Side-chain swaps in a minibinder against a Flavobacteriales GHMP kinase

Target, a GHMP kinase or one domain of it: MKEYYSHGKLLLSGEYIVLRGAKALAIPCKVGQSLKFTPQDTALLKWQSWDHNGQLWFSVIFSISDFEILNTDTPEMANRLAQILKQIRLQKNTFLNEKGGTVATQLEFDRHWGLGSSSTLISNLSQWSKTNPYLLLENSFGGSGYDIACATAKKPLVYQISNTVPEIEEVEFDPSFKSNLYFVNLNQKKNSSTAVQQFKNIVVSPEKVLQTSALTRQLIDAKTQSDFELYMMQHETLLGEILGLKTIKETHFQNFQGAIKSLGAWGGDFILASGNKNTPDYFKKKGFKVVVPYEEMVY

Starting binder, 83 residues: SLEDMSPEERLEYFQRYFNNFMFLIFLMFDDDDMTDEDFYELFKYVFGARLGEEAGDIFDAYFNGEISFSELMEKLAALQASL

Predicted starting complex, target first:
Amino acid sequence: MKEYYSHGKLLLSGEYIVLRGAKALAIPCKVGQSLKFTPQDTALLKWQSWDHNGQLWFSVIFSISDFEILNTDTPEMANRLAQILKQIRLQKNTFLNEKGGTVATQLEFDRHWGLGSSSTLISNLSQWSKTNPYLLLENSFGGSGYDIACATAKKPLVYQISNTVPEIEEVEFDPSFKSNLYFVNLNQKKNSSTAVQQFKNIVVSPEKVLQTSALTRQLIDAKTQSDFELYMMQHETLLGEILGLKTIKETHFQNFQGAIKSLGAWGGDFILASGNKNTPDYFKKKGFKVVVPYEEMVY
Amino acid sequence: SLEDMSPEERLEYFQRYFNNFMFLIFLMFDDDDMTDEDFYELFKYVFGARLGEEAGDIFDAYFNGEISFSELMEKLAALQASL
């Protein structure tokens, strides 16, 4: 029996602009996804994925010979998983080639929260197989192990793409005022395909890239809640200007006493709110039921 | 640094860090409605900004099946080295 675990992650700053070379801050979440493989003397791979309530939300049975789908409750997801498993087999031809078994995955967060249900699964598969299943292109090179250090990191990270490769720096980020910080789920599904189509046409000046990177560093280094809130609002305004969108505070939370920053560019799964002990009641009165204190979310 | 590596070492280094870049993309766009075309467009957006429009032509050739993955990595590494 083999078990793997990956923490969910959130980008707190630099969202989308990191694609143009800005520094982005990523934090690990206390919640994540586990993958448990139990090998069995069978030619079948039985896959079961369990949601945060302990309910089965996806199942498939594969043949291990070519990952043919023999039975599933969700054909679209099964096809996607089959493609991932085939990609692993292309990189490592011994992967499940003799015996199958049972896979159980367990999410510790609502899969619609955008905390990385797919990225934590891929990270677990990478740990299990010692390959890079994120590779969308055919990989005719055998043998190179996937470097999973950034995927499995348990500390805050600063990402920056220098030339064509990411540079990754572990940082200390533990604000003294974290008891006044909250993540609020907007209960709105963002569409990644739509976001990609919108962003691909946006020109980001080198000046705005540098401003984004400076704000990321300022958020990390902020000593007071007041300074942190200033940098949150400056980041939100800057990203709104780049994307041509109004901020979430302007559109939905005009009277909030504090700072609000969208996570993921223009509103979606979560926002970061800096306020006080009354902040949860503010959002609950507006009908937002998922308000997570920073200390309960961040690892 | 890249300047101190052999061509083979530089290609392996580039491929490894390319894979880590794809991890960042999946982290940022962690949604099951991403298509292969969406990933391709992001890739061109990022690498076009870094390596110039010639990088886009190289990726188009690979995506259209005109060159192999090995040829893609060699051409991108050569392009990076020329900058």

The binder's first helix lay across target Leu11, Val18, Leu19, Tyr159 and Ile161. Its acidic loop reached target Ser118 and Ser192, and its second helix met target Val196 and Phe199. All structures and binding effects reported here were computed, not measured. Each candidate was compared with the parent, the best design up to that point. Swapped residues always belong to the binder, and their contact partners to the target.

1. The first candidate carried E41Y, L42V and F69K. Glu41 had grazed Lys200, Leu42 had rested on Val196, and Phe69 on Leu135, Leu137 and Glu138. The predicted verdict was strongly destabilizing for binding. No reliable pose emerged, but shrinking one hydrophobic contact and putting a charge into another may have been costly.

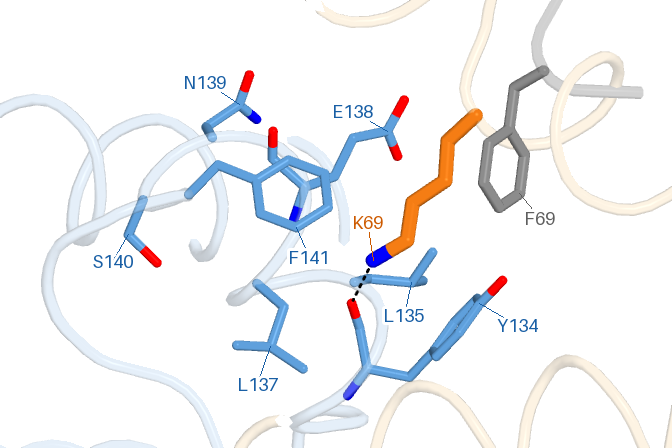
F69K near target Leu135, Leu137 and Glu138, with the old side chain gray, the new one orange and target residues blue. In every panel, a dashed line is a polar contact in that particular model; only those that persist from model to model count as bonds in the text.

2. Y17A, L24Y and M34E changed residues that had touched, respectively, Pro166; Val18, Tyr159 and Ile161; and Ser192 and Val196. This candidate was expected to bind much more weakly than the parent. Its placement was uncertain. Tyrosine may have been too bulky for the hydrophobic patch around binder position 24.

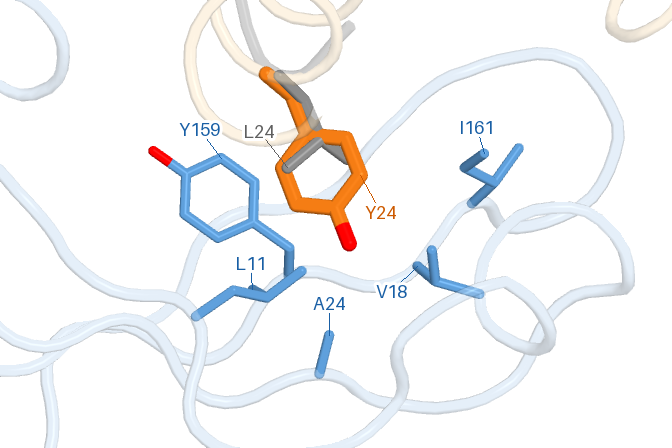
L24Y among target Val18, Tyr159 and Ile161.

3. F14Y, V46F and R50K came next. Phe14 had made no steady contact, Val46 had touched Leu19, and Arg50 had hydrogen-bonded to the backbone of Ile161 and Asn163. Versus the parent, this was probably the weaker binder. The model could not place it confidently, so contacts offered no explanation.

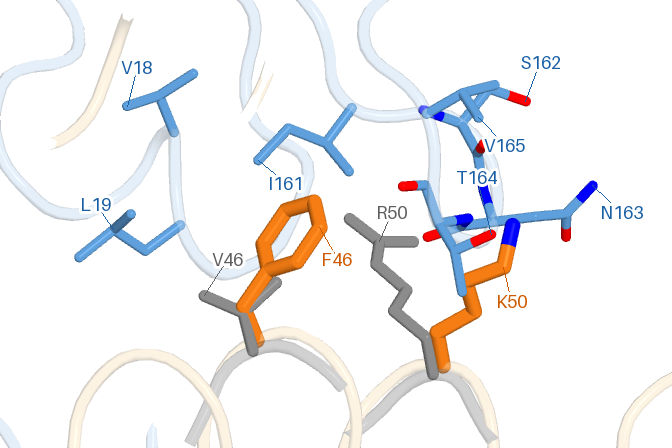
R50K and V46F, laid onto the parent's pose, near target Leu19, Ile161 and Asn163.

4. This candidate combined L27F, D33L and A49I. Leu27 had leaned on Lys9, Asp33 had hydrogen-bonded to Asn191 and the Ser192 backbone, and Ala49 had brushed Arg20. Predicted binding suffered, and the pose was unresolved. Crowding by the larger side chains and loss of the aspartate's hydrogen bonds were both plausible causes.

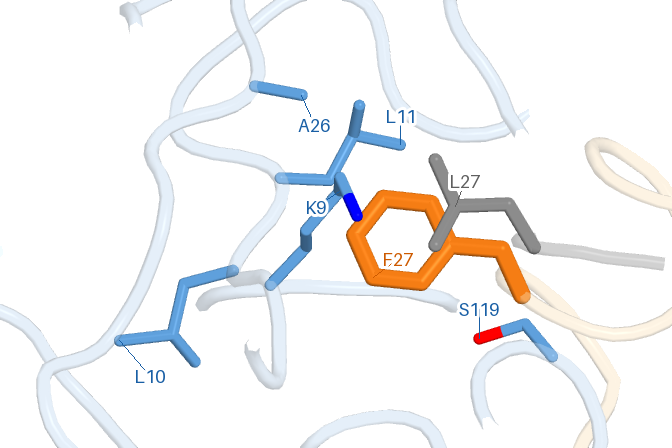
L27F near target Lys9, Leu11 and Ser119.

5. L24Y was paired with M28Q and Y45S. Leu24 had lain against Val18, Tyr159 and Ile161, and Met28 against Leu11, Tyr16, Val18 and Leu19. Tyr45 had hydrogen-bonded to Arg20 and the Ile202 backbone while covering Phe199 and Lys200. The swaps were computed to destabilize binding. No dependable pose resulted; more polar groups probably suited these largely nonpolar surfaces poorly.

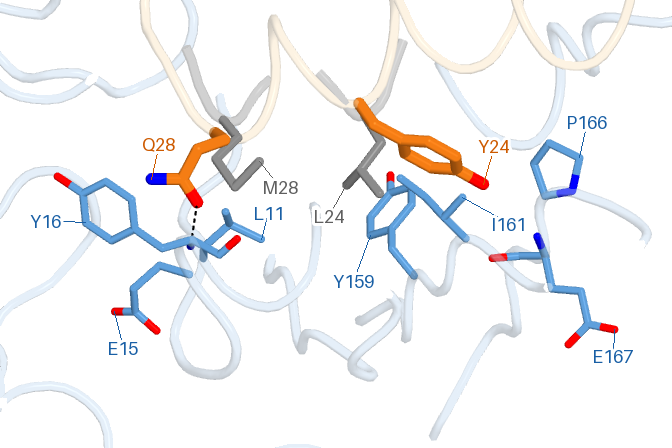
M28Q and L24Y near target Leu11, Tyr16, Tyr159 and Ile161.

6. I25E, M34R and E41Y replaced light contacts from Ile25 to Leu19 and from Glu41 to Lys200, along with the packing of Met34 against Ser192 and Val196. Far weaker binding was expected. The complex was not confidently modelled, though new charges beside Leu19 and Val196 may have been unfavorable.

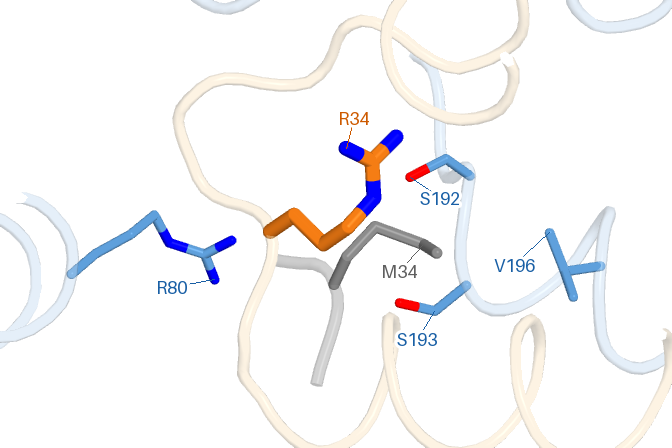
M34R near target Arg80, Ser192 and Val196.

7. The next swaps were Y17F, M28I and D31P. Tyr17 had touched Pro166, Asp31 had touched Ser192, and Met28 had spanned Leu11, Tyr16, Val18 and Leu19. This candidate was predicted to be the stronger binder and became the parent. Phe17 spread over Ile161, Thr164, Val165 and Pro166, Ile28 kept Leu11 and Leu19, and Pro31 met Ser118. Dropping the tyrosine hydroxyl may have let the ring settle against the target's strand, although no swap was tested alone.

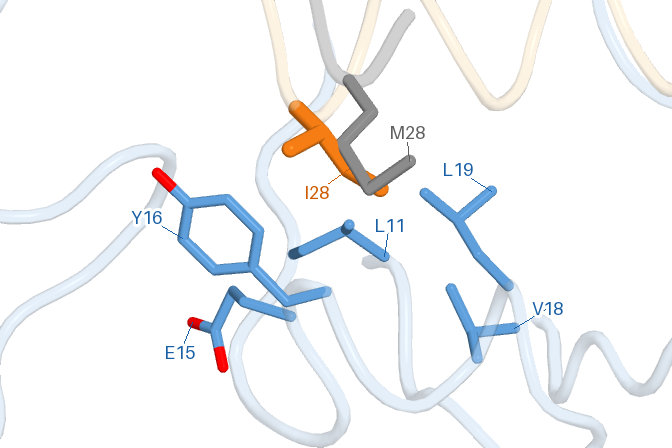
M28I among target Leu11, Tyr16, Val18 and Leu19.

8. N19R, M34L and A49L followed. Asn19 had hydrogen-bonded to Asn132 and touched Tyr146, Met34 had rested on Ser192, and Ala49 on Arg20. Modelled binding declined. Arg19 formed a salt bridge with Asp147 and Leu34 a backbone hydrogen bond to Arg80, while Leu49 only skimmed Arg20. Binder Phe21, Met22 and Ile28 lost contact with target Ile161, Tyr134 and Leu11, respectively, which perhaps outweighed the polar gains.

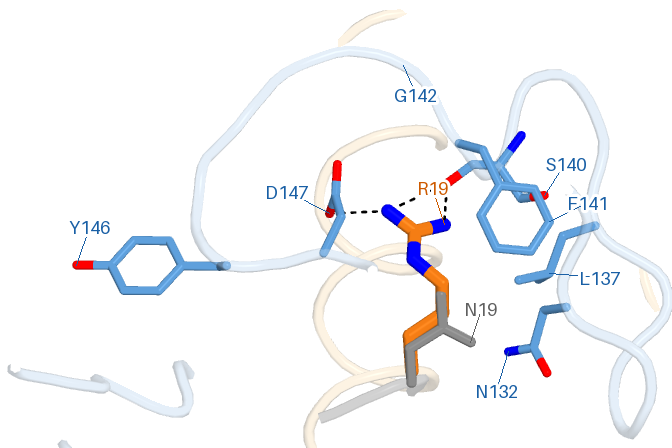
N19R near target Asn132, Phe141 and Asp147.

9. This candidate carried M22Y, I28G and R50V. Met22 had contacted Tyr134, Ile28 had contacted Leu11 and Leu19, and Arg50 had hydrogen-bonded to the backbone of Leu19, Ile161 and Asn163. The computed effect on binding was strongly destabilizing, with no trustworthy pose. Glycine was a likely contributor, since it removes hydrophobic packing and tends to weaken a helix.

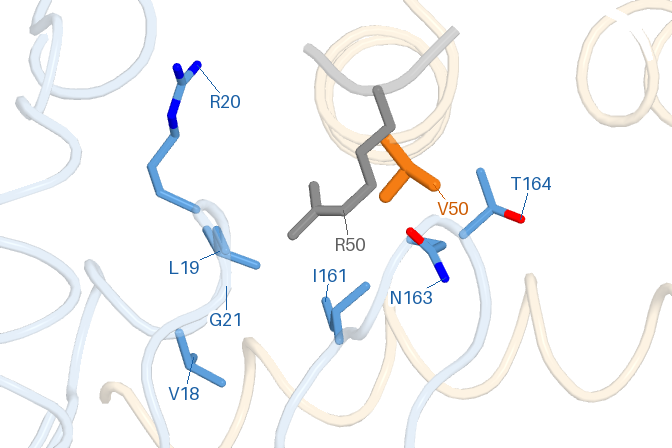
R50V, laid onto the parent's pose, near target Leu19, Ile161 and Asn163.

10. R16Q, F18M and Q80W were made together. Arg16 had lain against Asp147, Phe18 had lacked a steady partner, and Gln80 had hydrogen-bonded to Thr164. The candidate was expected to bind less tightly. Gln16 only brushed Gly145 and Pro166, Met18 Leu135, and Trp80 Thr164. The lost hydrogen bond may have mattered, as may the separation of binder Phe21 from target Ile161.

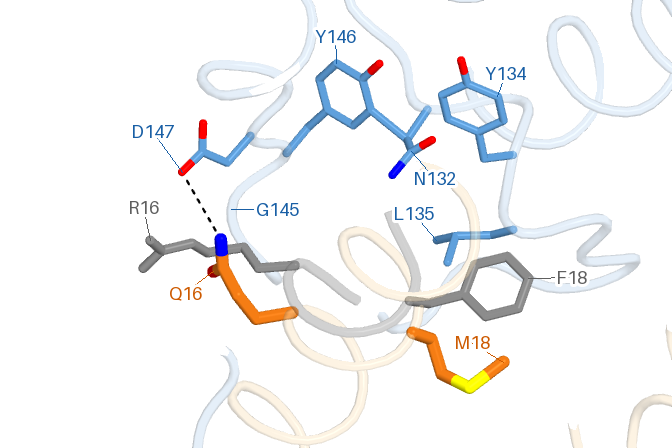
R16Q and F18M near target Leu135, Gly145 and Asp147.

11. N20L and R50V were combined with P31D, which restored the starting residue. Asn20 had sat against Cys150, Pro166 and Ile168, and Pro31 against Ser118, while Arg50 had bonded to the backbone of Leu19, Ile161 and Asn163. This was predicted to be a far stronger binder, and it became the parent. In a shifted pose, Leu20 nestled among Tyr159, Ile161, Pro166 and Ile168, Asp31 hydrogen-bonded to Ser192, and Val50 made only glancing contacts. Binder Phe29 also reached target Phe199. Leucine plausibly suited this hydrophobic patch better than an amide, though the credit could not be divided. The arginine's hydrogen bonds were evidently dispensable here.

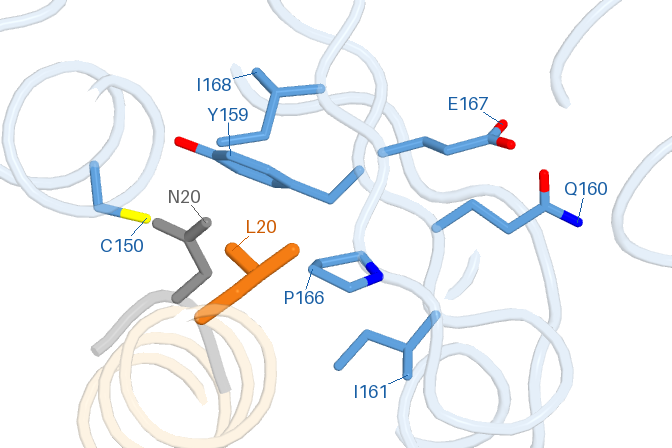
N20L among target Tyr159, Ile161, Pro166 and Ile168.

12. The swaps were I28V, D33T and L42N. Ile28 had fitted against Leu11, Tyr16 and Leu19, Asp33 had grazed Ser192, and Leu42 had covered Val196. Predicted binding suffered badly, and no pose was well defined. As with the earlier substitutions by glycine at 28 and valine at 42, too little hydrophobic bulk may have remained.

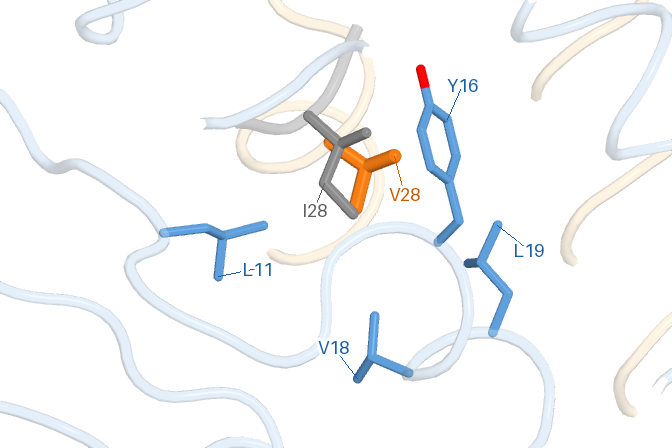
I28V among target Leu11, Tyr16 and Leu19.

13. E37L, D38S and S70Q came next. Glu37 had sat near the like-charged Glu76, Asp38 had hydrogen-bonded to Ser193, and Ser70 had held no steady contact. The predicted verdict was heavily destabilizing. Leu37 reached Ser193 and Val196 and Gln70 skimmed Leu137, but Ser38 found no stable partner. The binder's Glu41 salt bridge to target Lys200 and its Tyr45 hydrogen bond to target Arg20 also disappeared. Relieving the repulsion apparently did not repay these losses.

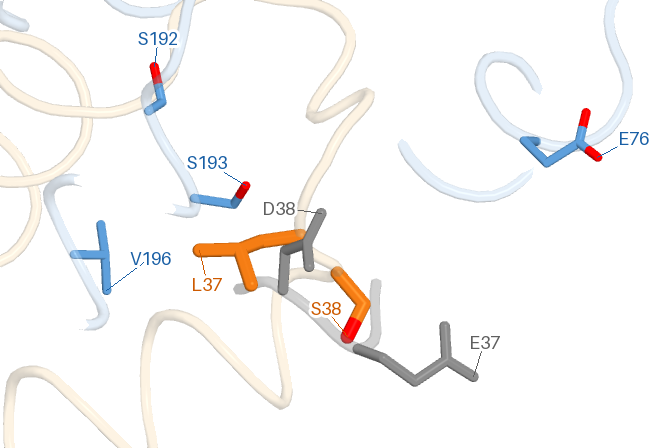
D38S and E37L near target Glu76, Ser193 and Val196.

14. This candidate carried F18W, F26I and Q80T. Phe18 had brushed Tyr134, Phe26 had packed against it, and Gln80 had hydrogen-bonded to Thr164. It was expected to hold the target more weakly. Trp18 met Leu136, Ile26 touched Ser119 and Tyr134, and Thr80 touched Thr164 without bonding. As with tryptophan at binder position 80, the missing hydrogen bonds may have contributed.

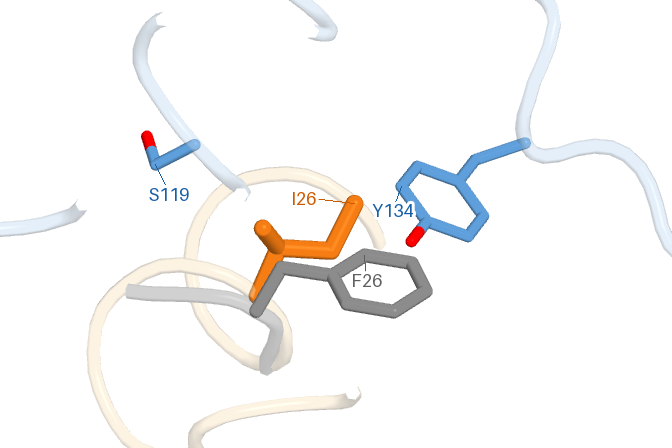
F26I beside target Ser119 and Tyr134.

15. L24G, F26A and F39H were applied together. Leu24 had contacted Val18, Tyr159 and Ile161, Phe26 had contacted Tyr134, and Phe39 Arg80. Versus the parent, this was probably a much weaker binder. His39 hydrogen-bonded to Arg80, but Gly24 and Ala26 scarcely reached the target. The pose shifted and binder Leu20 lost its packing against target Tyr159 and Ile161, suggesting that the hydrophobic face had been hollowed out.

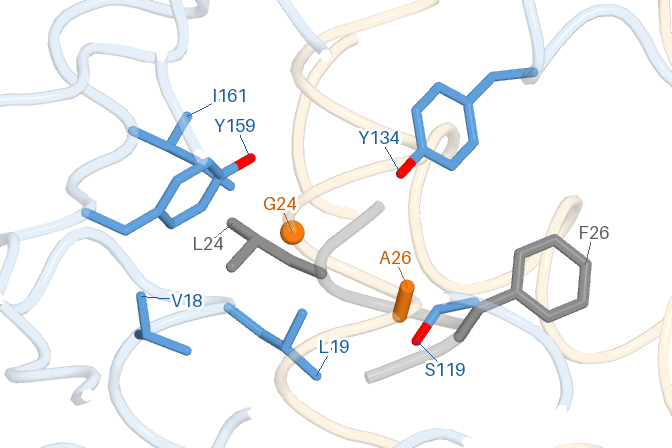
L24G and F26A near target Val18, Tyr134, Tyr159 and Ile161.

16. N19M accompanied the reversions L20N and V50R. Asn19 had lightly touched Asn132, Leu135 and Ser144, and Val50 Leu19 and Thr164, while Leu20 had filled the Tyr159, Ile161, Pro166 and Ile168 patch. Modelled binding fell sharply. The pose moved, Met19 met Asn132, and Arg50 regained a bond to the Asn163 backbone. Asn20 kept only Pro166 and Ile168, consistent with this patch preferring leucine, although position 50 had again changed with it.

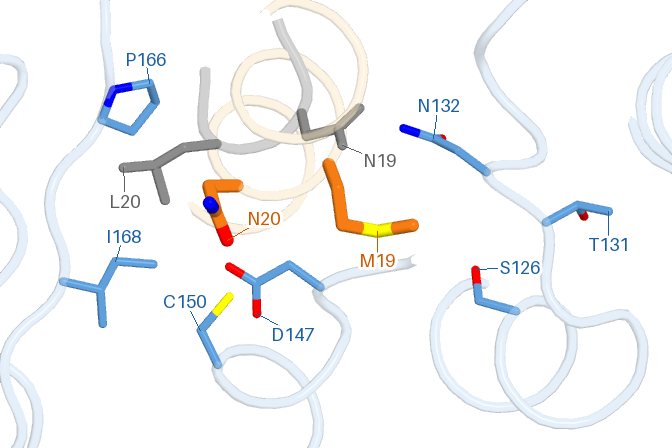
L20N and N19M near target Asn132, Pro166 and Ile168.

17. F18M, F29L and E37D were combined. Phe18 had grazed Tyr134, Phe29 had lain among Tyr16, Val196 and Phe199, and Glu37 had been near Glu76. The swaps were computed to be strongly destabilizing for binding. The pose was uncertain, but leucine may have been too small to bridge the target's aromatic rings.

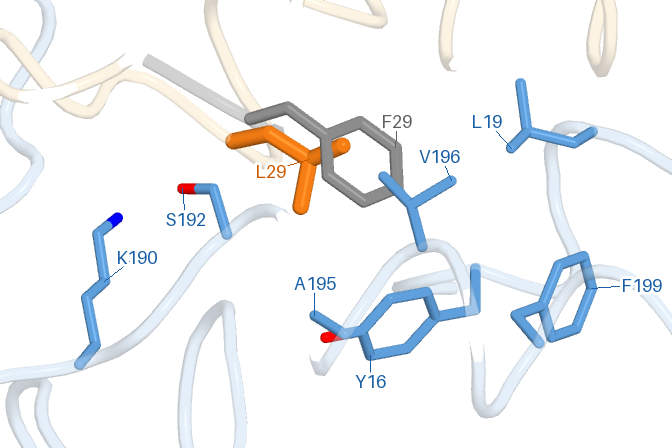
F29L among target Tyr16, Val196 and Phe199.

The best design was candidate 11, which differed from the start by Y17F, N20L, M28I and R50V. It had a confidently modelled interface and was predicted to bind far better than the starting binder.

Final sequence: SLEDMSPEERLEYFQRFFNLFMFLIFLIFDDDDMTDEDFYELFKYVFGAVLGEEAGDIFDAYFNGEISFSELMEKLAALQASL

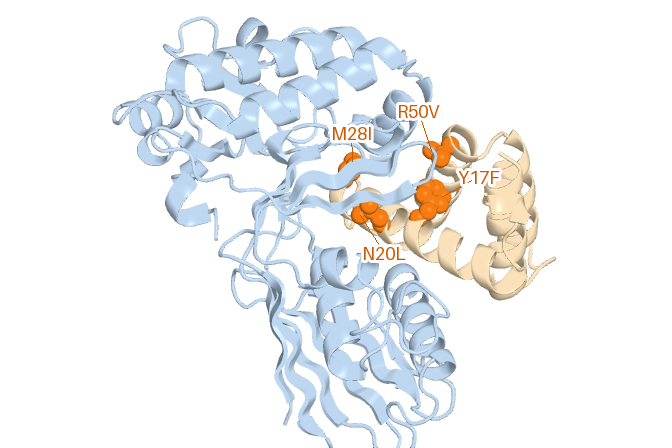
The final complex, with the target pale blue, the binder pale orange and side chains that differ from the start as orange spheres.

The predictions favored a continuous hydrophobic face on the binder's first helix, with the caveat that swaps were always tested in groups. Binder Phe17, Leu20 and Leu24 covered the target surface around Ile161, and Ile28 met target Leu11, Tyr16 and Leu19. Aromatic rings were favored at binder position 26, against target Tyr134, and at 29, against target Tyr16 and Phe199. On the second helix, binder Leu42 covered target Val196 and Tyr45 engaged target Arg20 and Phe199.

Around this core, the predictions favored hydrogen-bonding side chains: binder Asp30 (never varied), Asp31 and Asp38 for the target's serines, and Gln80 for target Thr164. They disfavored shrinking the hydrophobic anchors or making them polar, placing tyrosine at binder position 24, and gaining a peripheral salt bridge at the expense of core packing.